The target is a VapC family toxin from a bacterial type II toxin-antitoxin system: MSSREATGLVLLDTHTWIWLMEGLADRLGTSTRRLIDEAARMASVRVSAMSIWEIAMLESRGRITLSLDCRAWIRRALTAPGLQLQPLTPDIAIESTRLPGDPGRDPVDRILLATARLSGGTLVTQDDRLLDYAATGRLRAVPCTPRG

Our starting design is a 93-residue minibinder: MSERERRYNEQVLDYARELLEEAARRAKPEQRPRLERLERGFRRLERSLGSPSGEIPPDVFADPEAAEDDPGFAAPDFTWWALAFRLQRIIDQ

A model of the two together, with the target as the first chain:
Amino acid sequence: MSSREATGLVLLDTHTWIWLMEGLADRLGTSTRRLIDEAARMASVRVSAMSIWEIAMLESRGRITLSLDCRAWIRRALTAPGLQLQPLTPDIAIESTRLPGDPGRDPVDRILLATARLSGGTLVTQDDRLLDYAATGRLRAVPCTPRG
Amino acid sequence: MSERERRYNEQVLDYARELLEEAARRAKPEQRPRLERLERGFRRLERSLGSPSGEIPPDVFADPEAAEDDPGFAAPDFTWWALAFRLQRIIDQ
């Protein structure tokens, strides 16, 4: 399945979403924040439904600390202007099992990659594996801060 | 600035203002200094979004006094969403 022509949609991975909402110093570079801000002004920032599951799971296991109760955190993050939930659609679910190349085995990663590919949007992530996969021409992705 | 961008800016300000007003009603005395810093951030946001460009400069929330308690106020990745989350924490106390 080929990627679509680039759109203005910006898909956040789970940690990027957390960093955006929490305002953690030095996690989002100026150019990446600008990209996200511009997309938000066009109602074009997306977060995957799988990121909700991942946040809840990480918090329940003590792997992350949120500034609000988890349920309140999710509610506040999803009701704020400029950001919309991307549901797990049948097309995304199917695409995630048929990704070209070597996308790895993590289901959340596969859903994020499939979502970005089908929407023609840009994935924002600091995960080197996802950035490397994108660099093979499979989708558009940018790091949260410059790599290296 | 386009009509879509103006509408978004109005939504952002309305959303943040409602949180600020609720936080002001709920803030305990020990939270008042933090609330004052958050209000300063909101007023900077309000001025920026009300300007002809309607753009948010990267340093809009820069506040050296506030950064002593919350280093986010010293970094360009502090967003208006992060301001809103700080206000919500006061509300949820």

The site combines hydrophobic target residues, including L20, M21, L68, W73 and P81, with the arginines R33, R41 and R76. The binder meets it with helices 1 and 4, plus loop residues around positions 54–58 and 75–79. Every structure and binding outcome here comes from computation, not experiment. We compare each variant with the reference, meaning the best design so far.

We begin with D77N and W81Q together. The binder's loop residue D77 rests against target A25 and L28 and hydrogen-bonds to the backbone of D26, R27 and L28. W81, on helix 4, touches target L20, M21 and A40 and bonds to the P81 backbone. This variant is predicted to bind about as tightly as the reference. N77 keeps the L28 bond and adds one to target T30, while Q81 retains only L20 and M21. The substitutions could each be neutral or could cancel. Neither is kept.

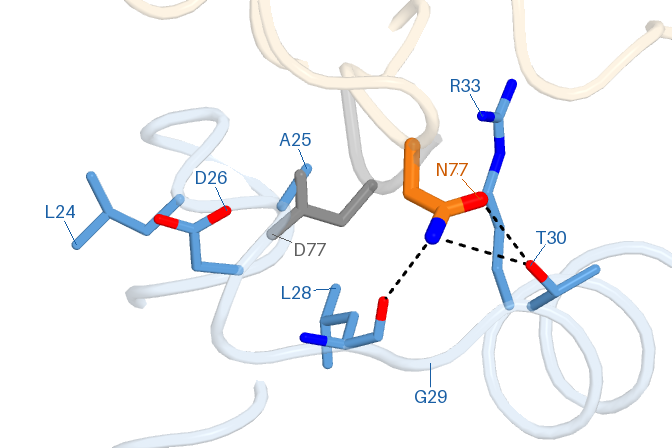
D77N near target A25, L28 and T30, with the old side chain in gray, the new one in orange and target residues in blue. Only one of the repeated predictions is pictured each time, with dashes for its possible hydrogen bonds; the text counts only contacts that most of the models share.

Now take W81Q alone, replacing that same ring beside target L20, M21, A40 and P81. The result is a loss in predicted affinity. Glutamine again gives up A40 and the P81 bond, and the neighboring binder loop loses contacts with target R33. A smaller, polar side chain probably fills this hydrophobic patch poorly, which suggests that D77N compensates when the two are paired.

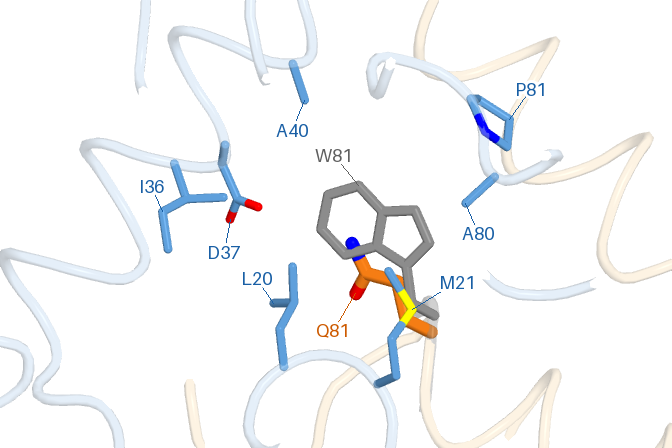
W81Q among target L20, M21, A40 and P81.

Next come F78L and F85A. In the binder's loop, F78 bonds through its backbone to target R33. On helix 4, F85 nestles against target M21, L68, W73, R76 and A77. The pair hurts modelled binding badly. L78 makes no lasting contact, A85 touches only target E22, and the binder shifts position. Emptying the space that F85 fills is a plausible cause, though we cannot separate the substitutions.

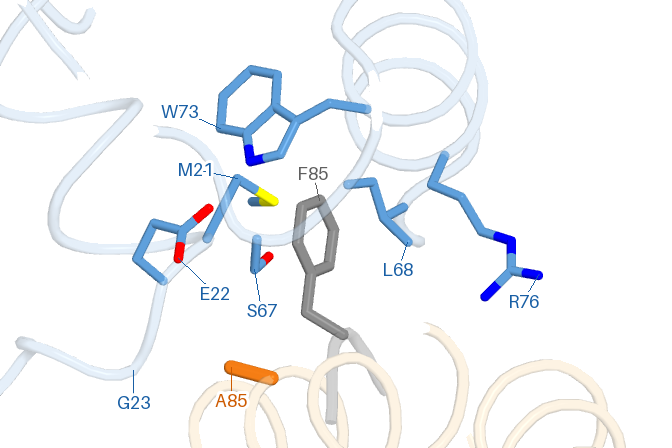
F85A with target M21, E22, L68, W73 and R76.

What about S53W? This binder loop serine only grazes target R41. The calculation suggests much poorer binding. The tryptophan finds no stable partner, and elsewhere binder P76 loses its bond to target R33, as does D77 to target D26 and R27. The added bulk may disturb the loops, but local contacts do not explain so large an effect.

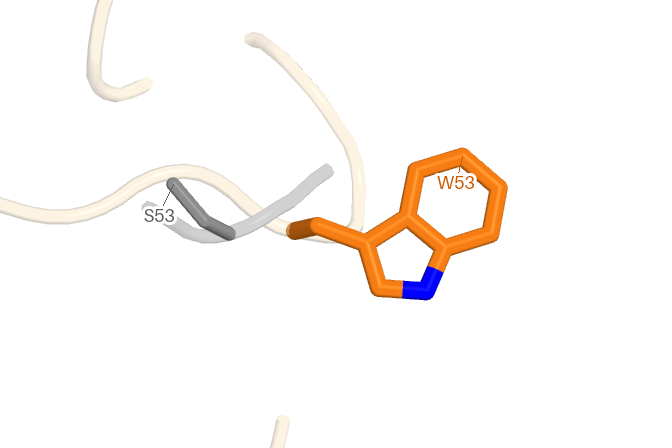
S53W, with no target residue close enough to be drawn.

We turn to Y8L with D77Q. On helix 1, Y8 lies against target A40, R41, P81 and G82, while D77 holds the target backbone from D26 to L28. The change seems to hurt predicted binding considerably. Leucine no longer reaches A40, glutamine bonds to target A25 and R33 instead, and binder T79 loses its bond to target L20. Both reduced packing and a rearranged loop may contribute.

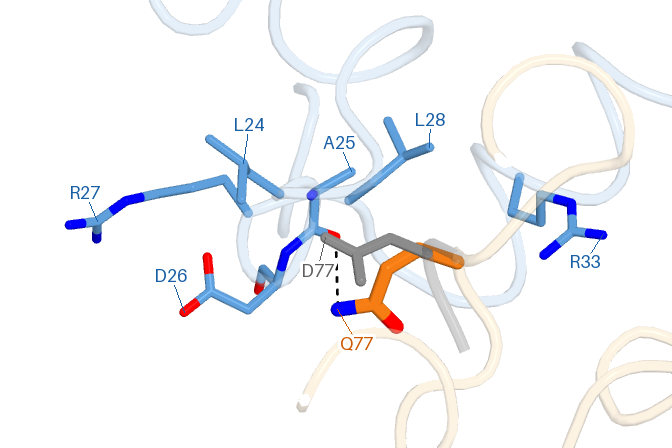
D77Q beside target A25, D26, R27, L28 and R33.

D77Y and F78W alter adjacent binder loop residues, which bond to the target's D26–L28 stretch and R33, respectively. This variant is expected to bind more loosely. Y77 leans on R33 without the aspartate's hydrogen bonds, and W78 merely brushes target G23 and R33. Larger rings appear to be a poor exchange for those polar interactions.

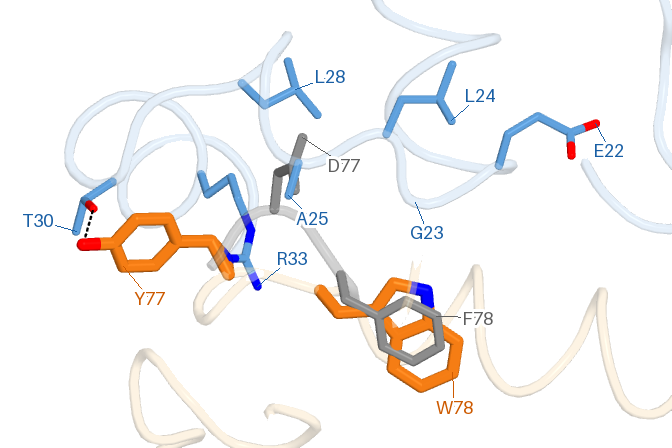
D77Y and F78W near target G23, A25, L28 and R33.

Consider Y15F with D77M. Y15, on helix 1, hydrogen-bonds to target R76 and contacts R76, A80 and P81, and D77 again starts out bonded to the target backbone. We see a large loss in computed affinity. F15 lacks the hydroxyl and loses both the R76 bond and the A80 contact. M77 touches target L28 and R33 but makes no hydrogen bonds. Removing polar groups at either position could be responsible.

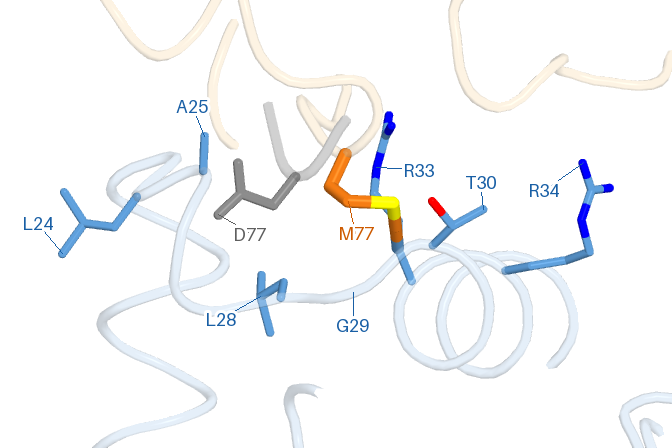
D77M alongside target L28, T30 and R33.

R4E and Y15L both fall on helix 1, where R4 touches target M42 and Y15 meets target R76, A80 and P81. Together they severely hurt predicted binding. No reliable bound arrangement emerges, so we have no new contacts to inspect. The charge reversal, the missing ring or both might be the cause.

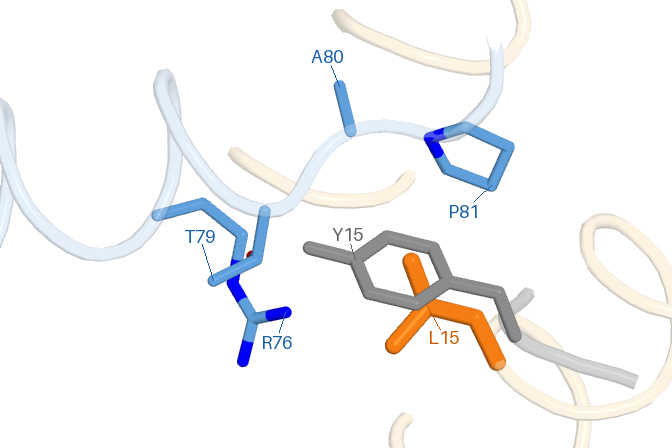
Y15L with target R76, T79, A80 and P81.

On helix 4, we have F85M with Q88I. F85 sits against target M21, L68, W73, R76 and A77, while Q88 touches L68 and R76 and hydrogen-bonds to the latter. The calculation suggests better binding, and this variant becomes the reference. M85 keeps M21, L68 and W73, and I88 contacts L68 and R76 without the hydrogen bond. Binder D92 now forms a salt bridge with target R76, and binder S53 gains a backbone bond to target R41. Flexible methionine and branched isoleucine may fit this hydrophobic surface well while letting R76 pair with an acid, but the credit belongs to the pair.

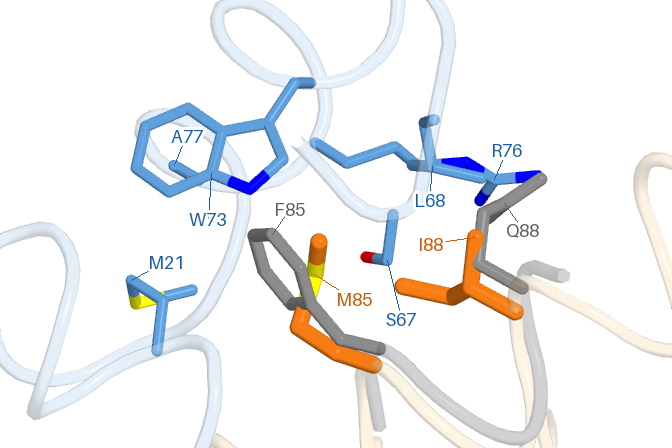
F85M and Q88I facing target M21, L68, W73 and R76.

D92E lengthens that helix 4 acid, the partner of target R76. In the model, the change seems to hurt, so D92 stays. E92 bridges to both target R75 and R76 and touches L68, yet binder D77 loses its bonds to the target backbone at R27 and L28. The local gain may come at the expense of the loop.

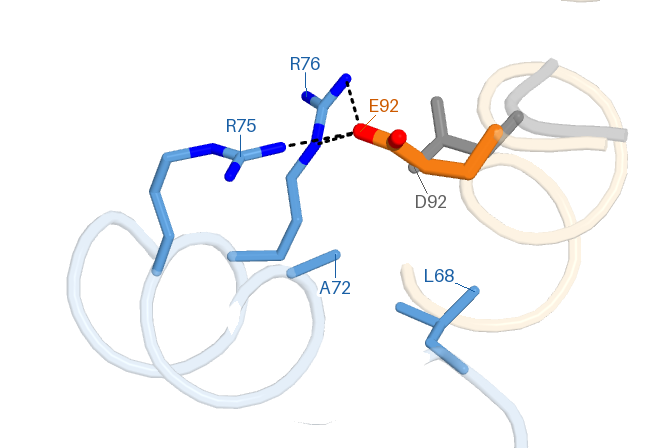
D92E near target L68, R75 and R76.

Back on helix 1, L19R replaces a leucine in only glancing contact with target R76. This variant is predicted to bind far more loosely. The calculation cannot place it on the target with confidence. Repulsion between the arginines, or disturbed packing within the binder, could explain that, but we have no contacts to check.

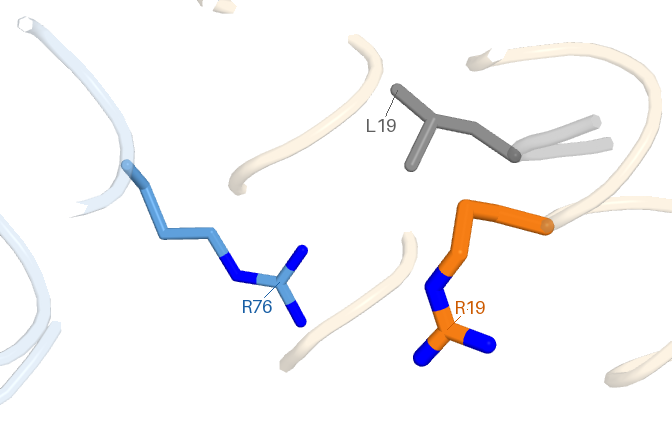
L19R, laid onto the reference pose, beside target R76.

Now we take D77N by itself. The binder's aspartate contacts target A25 and L28 and bonds to the D26–L28 backbone. The result is a gain in predicted affinity, and N77 joins M85 and I88 in the reference. Asparagine keeps the L28 bond, adds one to target T30 and settles against T30 and R33, while binder F78 picks up target G23. Some loop contacts go, including the bond from binder P76 to target R33. The amide is about the size of aspartate but can donate hydrogen bonds as well as accept them, which probably suits this stretch. Length may matter too, since the longer glutamine, in its paired variant, bonds to different partners.

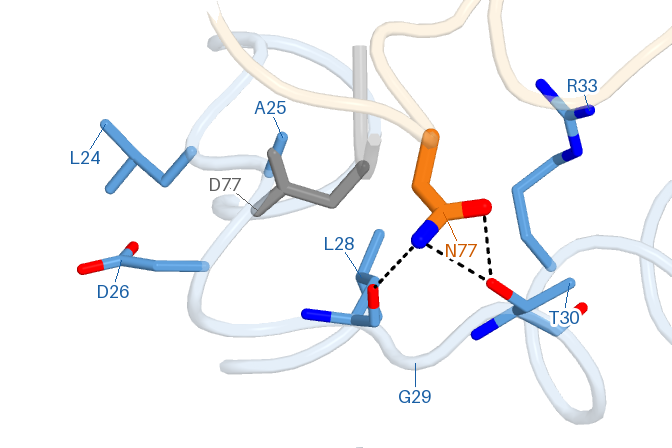
D77N with target L28, G29, T30 and R33.

With N77 in place, we revisit D92E, again starting from a salt bridge to target R76. This time it neither helps nor hurts computed binding appreciably, and it is not kept. E92 again reaches target L68, R75 and R76, but now the loop loses nothing. That may explain the milder outcome. In neither setting does the extra salt bridge bring a predicted benefit.

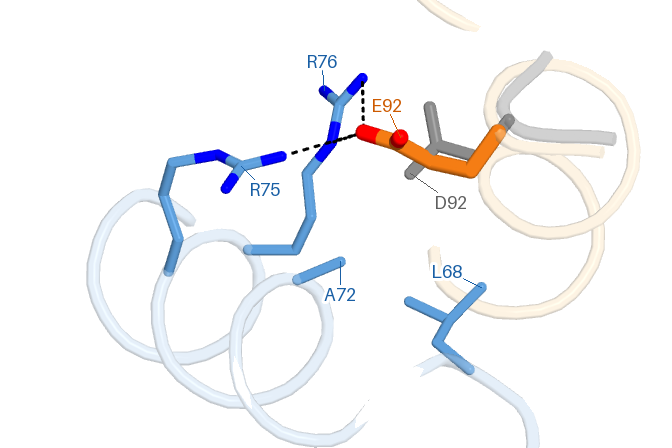
D92E beside target L68, A72, R75 and R76.

Next, Y8M comes with G54Q. Binder Y8 covers target A40, R41, P81 and G82, while the loop glycine now just skims R41. The calculation suggests much poorer binding, and it yields no trustworthy complex. Methionine may be a poor substitute for the flat ring, or the loop may need glycine's backbone freedom.

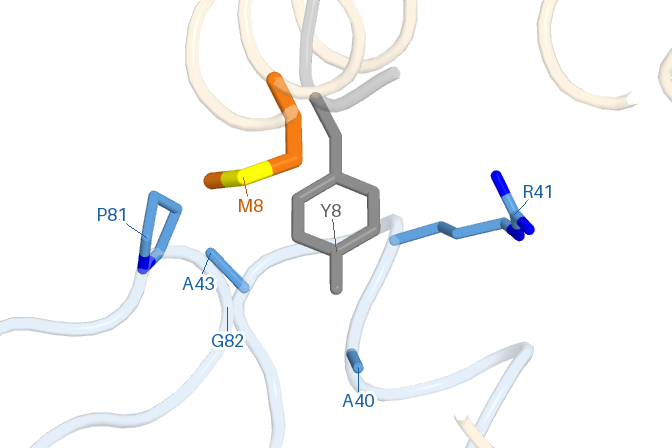
Y8M among target A40, R41, P81 and G82.

R89L replaces a helix 4 arginine that hydrogen-bonds to the backbone of target S67. The change seems to do little to predicted binding, and R89 stays. Leucine rests against target S67 and L68, so the new packing may roughly offset the lost bond.

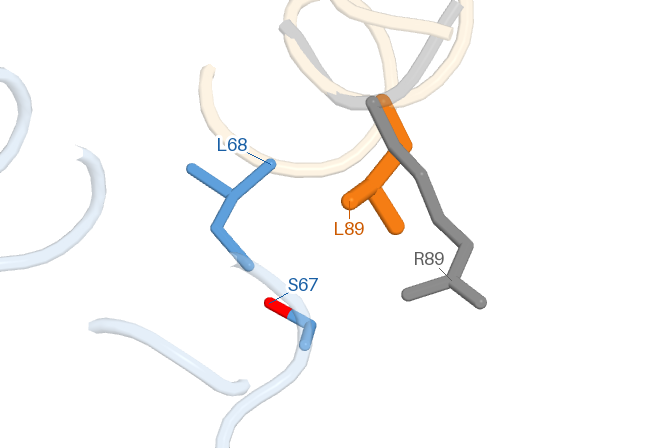
R89L next to target S67 and L68.

The best design overall carries D77N, F85M and Q88I, has a confidently modelled interface, and is predicted to bind better than the start: MSERERRYNEQVLDYARELLEEAARRAKPEQRPRLERLERGFRRLERSLGSPSGEIPPDVFADPEAAEDDPGFAAPNFTWWALAMRLIRIIDQ

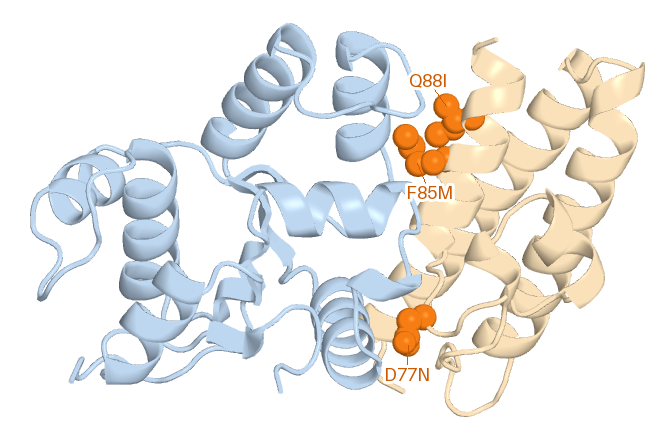
The final complex, with the target in pale blue, the binder in pale orange and the side chains of D77N, F85M and Q88I as orange spheres.

So what does this target want from a binder? The predictions favor a hydrophobic face on helix 4, with tryptophan at 81 against target L20, M21 and A40, and methionine at 85 paired with isoleucine at 88 around target L68. Beside that face, aspartate at 92 is enough to engage target R76, and position 89 accepts arginine or leucine. In the preceding loop, they favor a short polar side chain at 77, preferably asparagine, bonding to target L28 and T30. On helix 1, they favor keeping the tyrosines at 8 and 15 against target P81, although that evidence comes only from paired substitutions.

The predictions argue against glutamine at 81 and, less directly, against alanine at 85 or long or bulky residues at 77. They also disfavor tryptophan at 53 and arginine at 19, so a binder position that hardly touches the target is not necessarily free to change.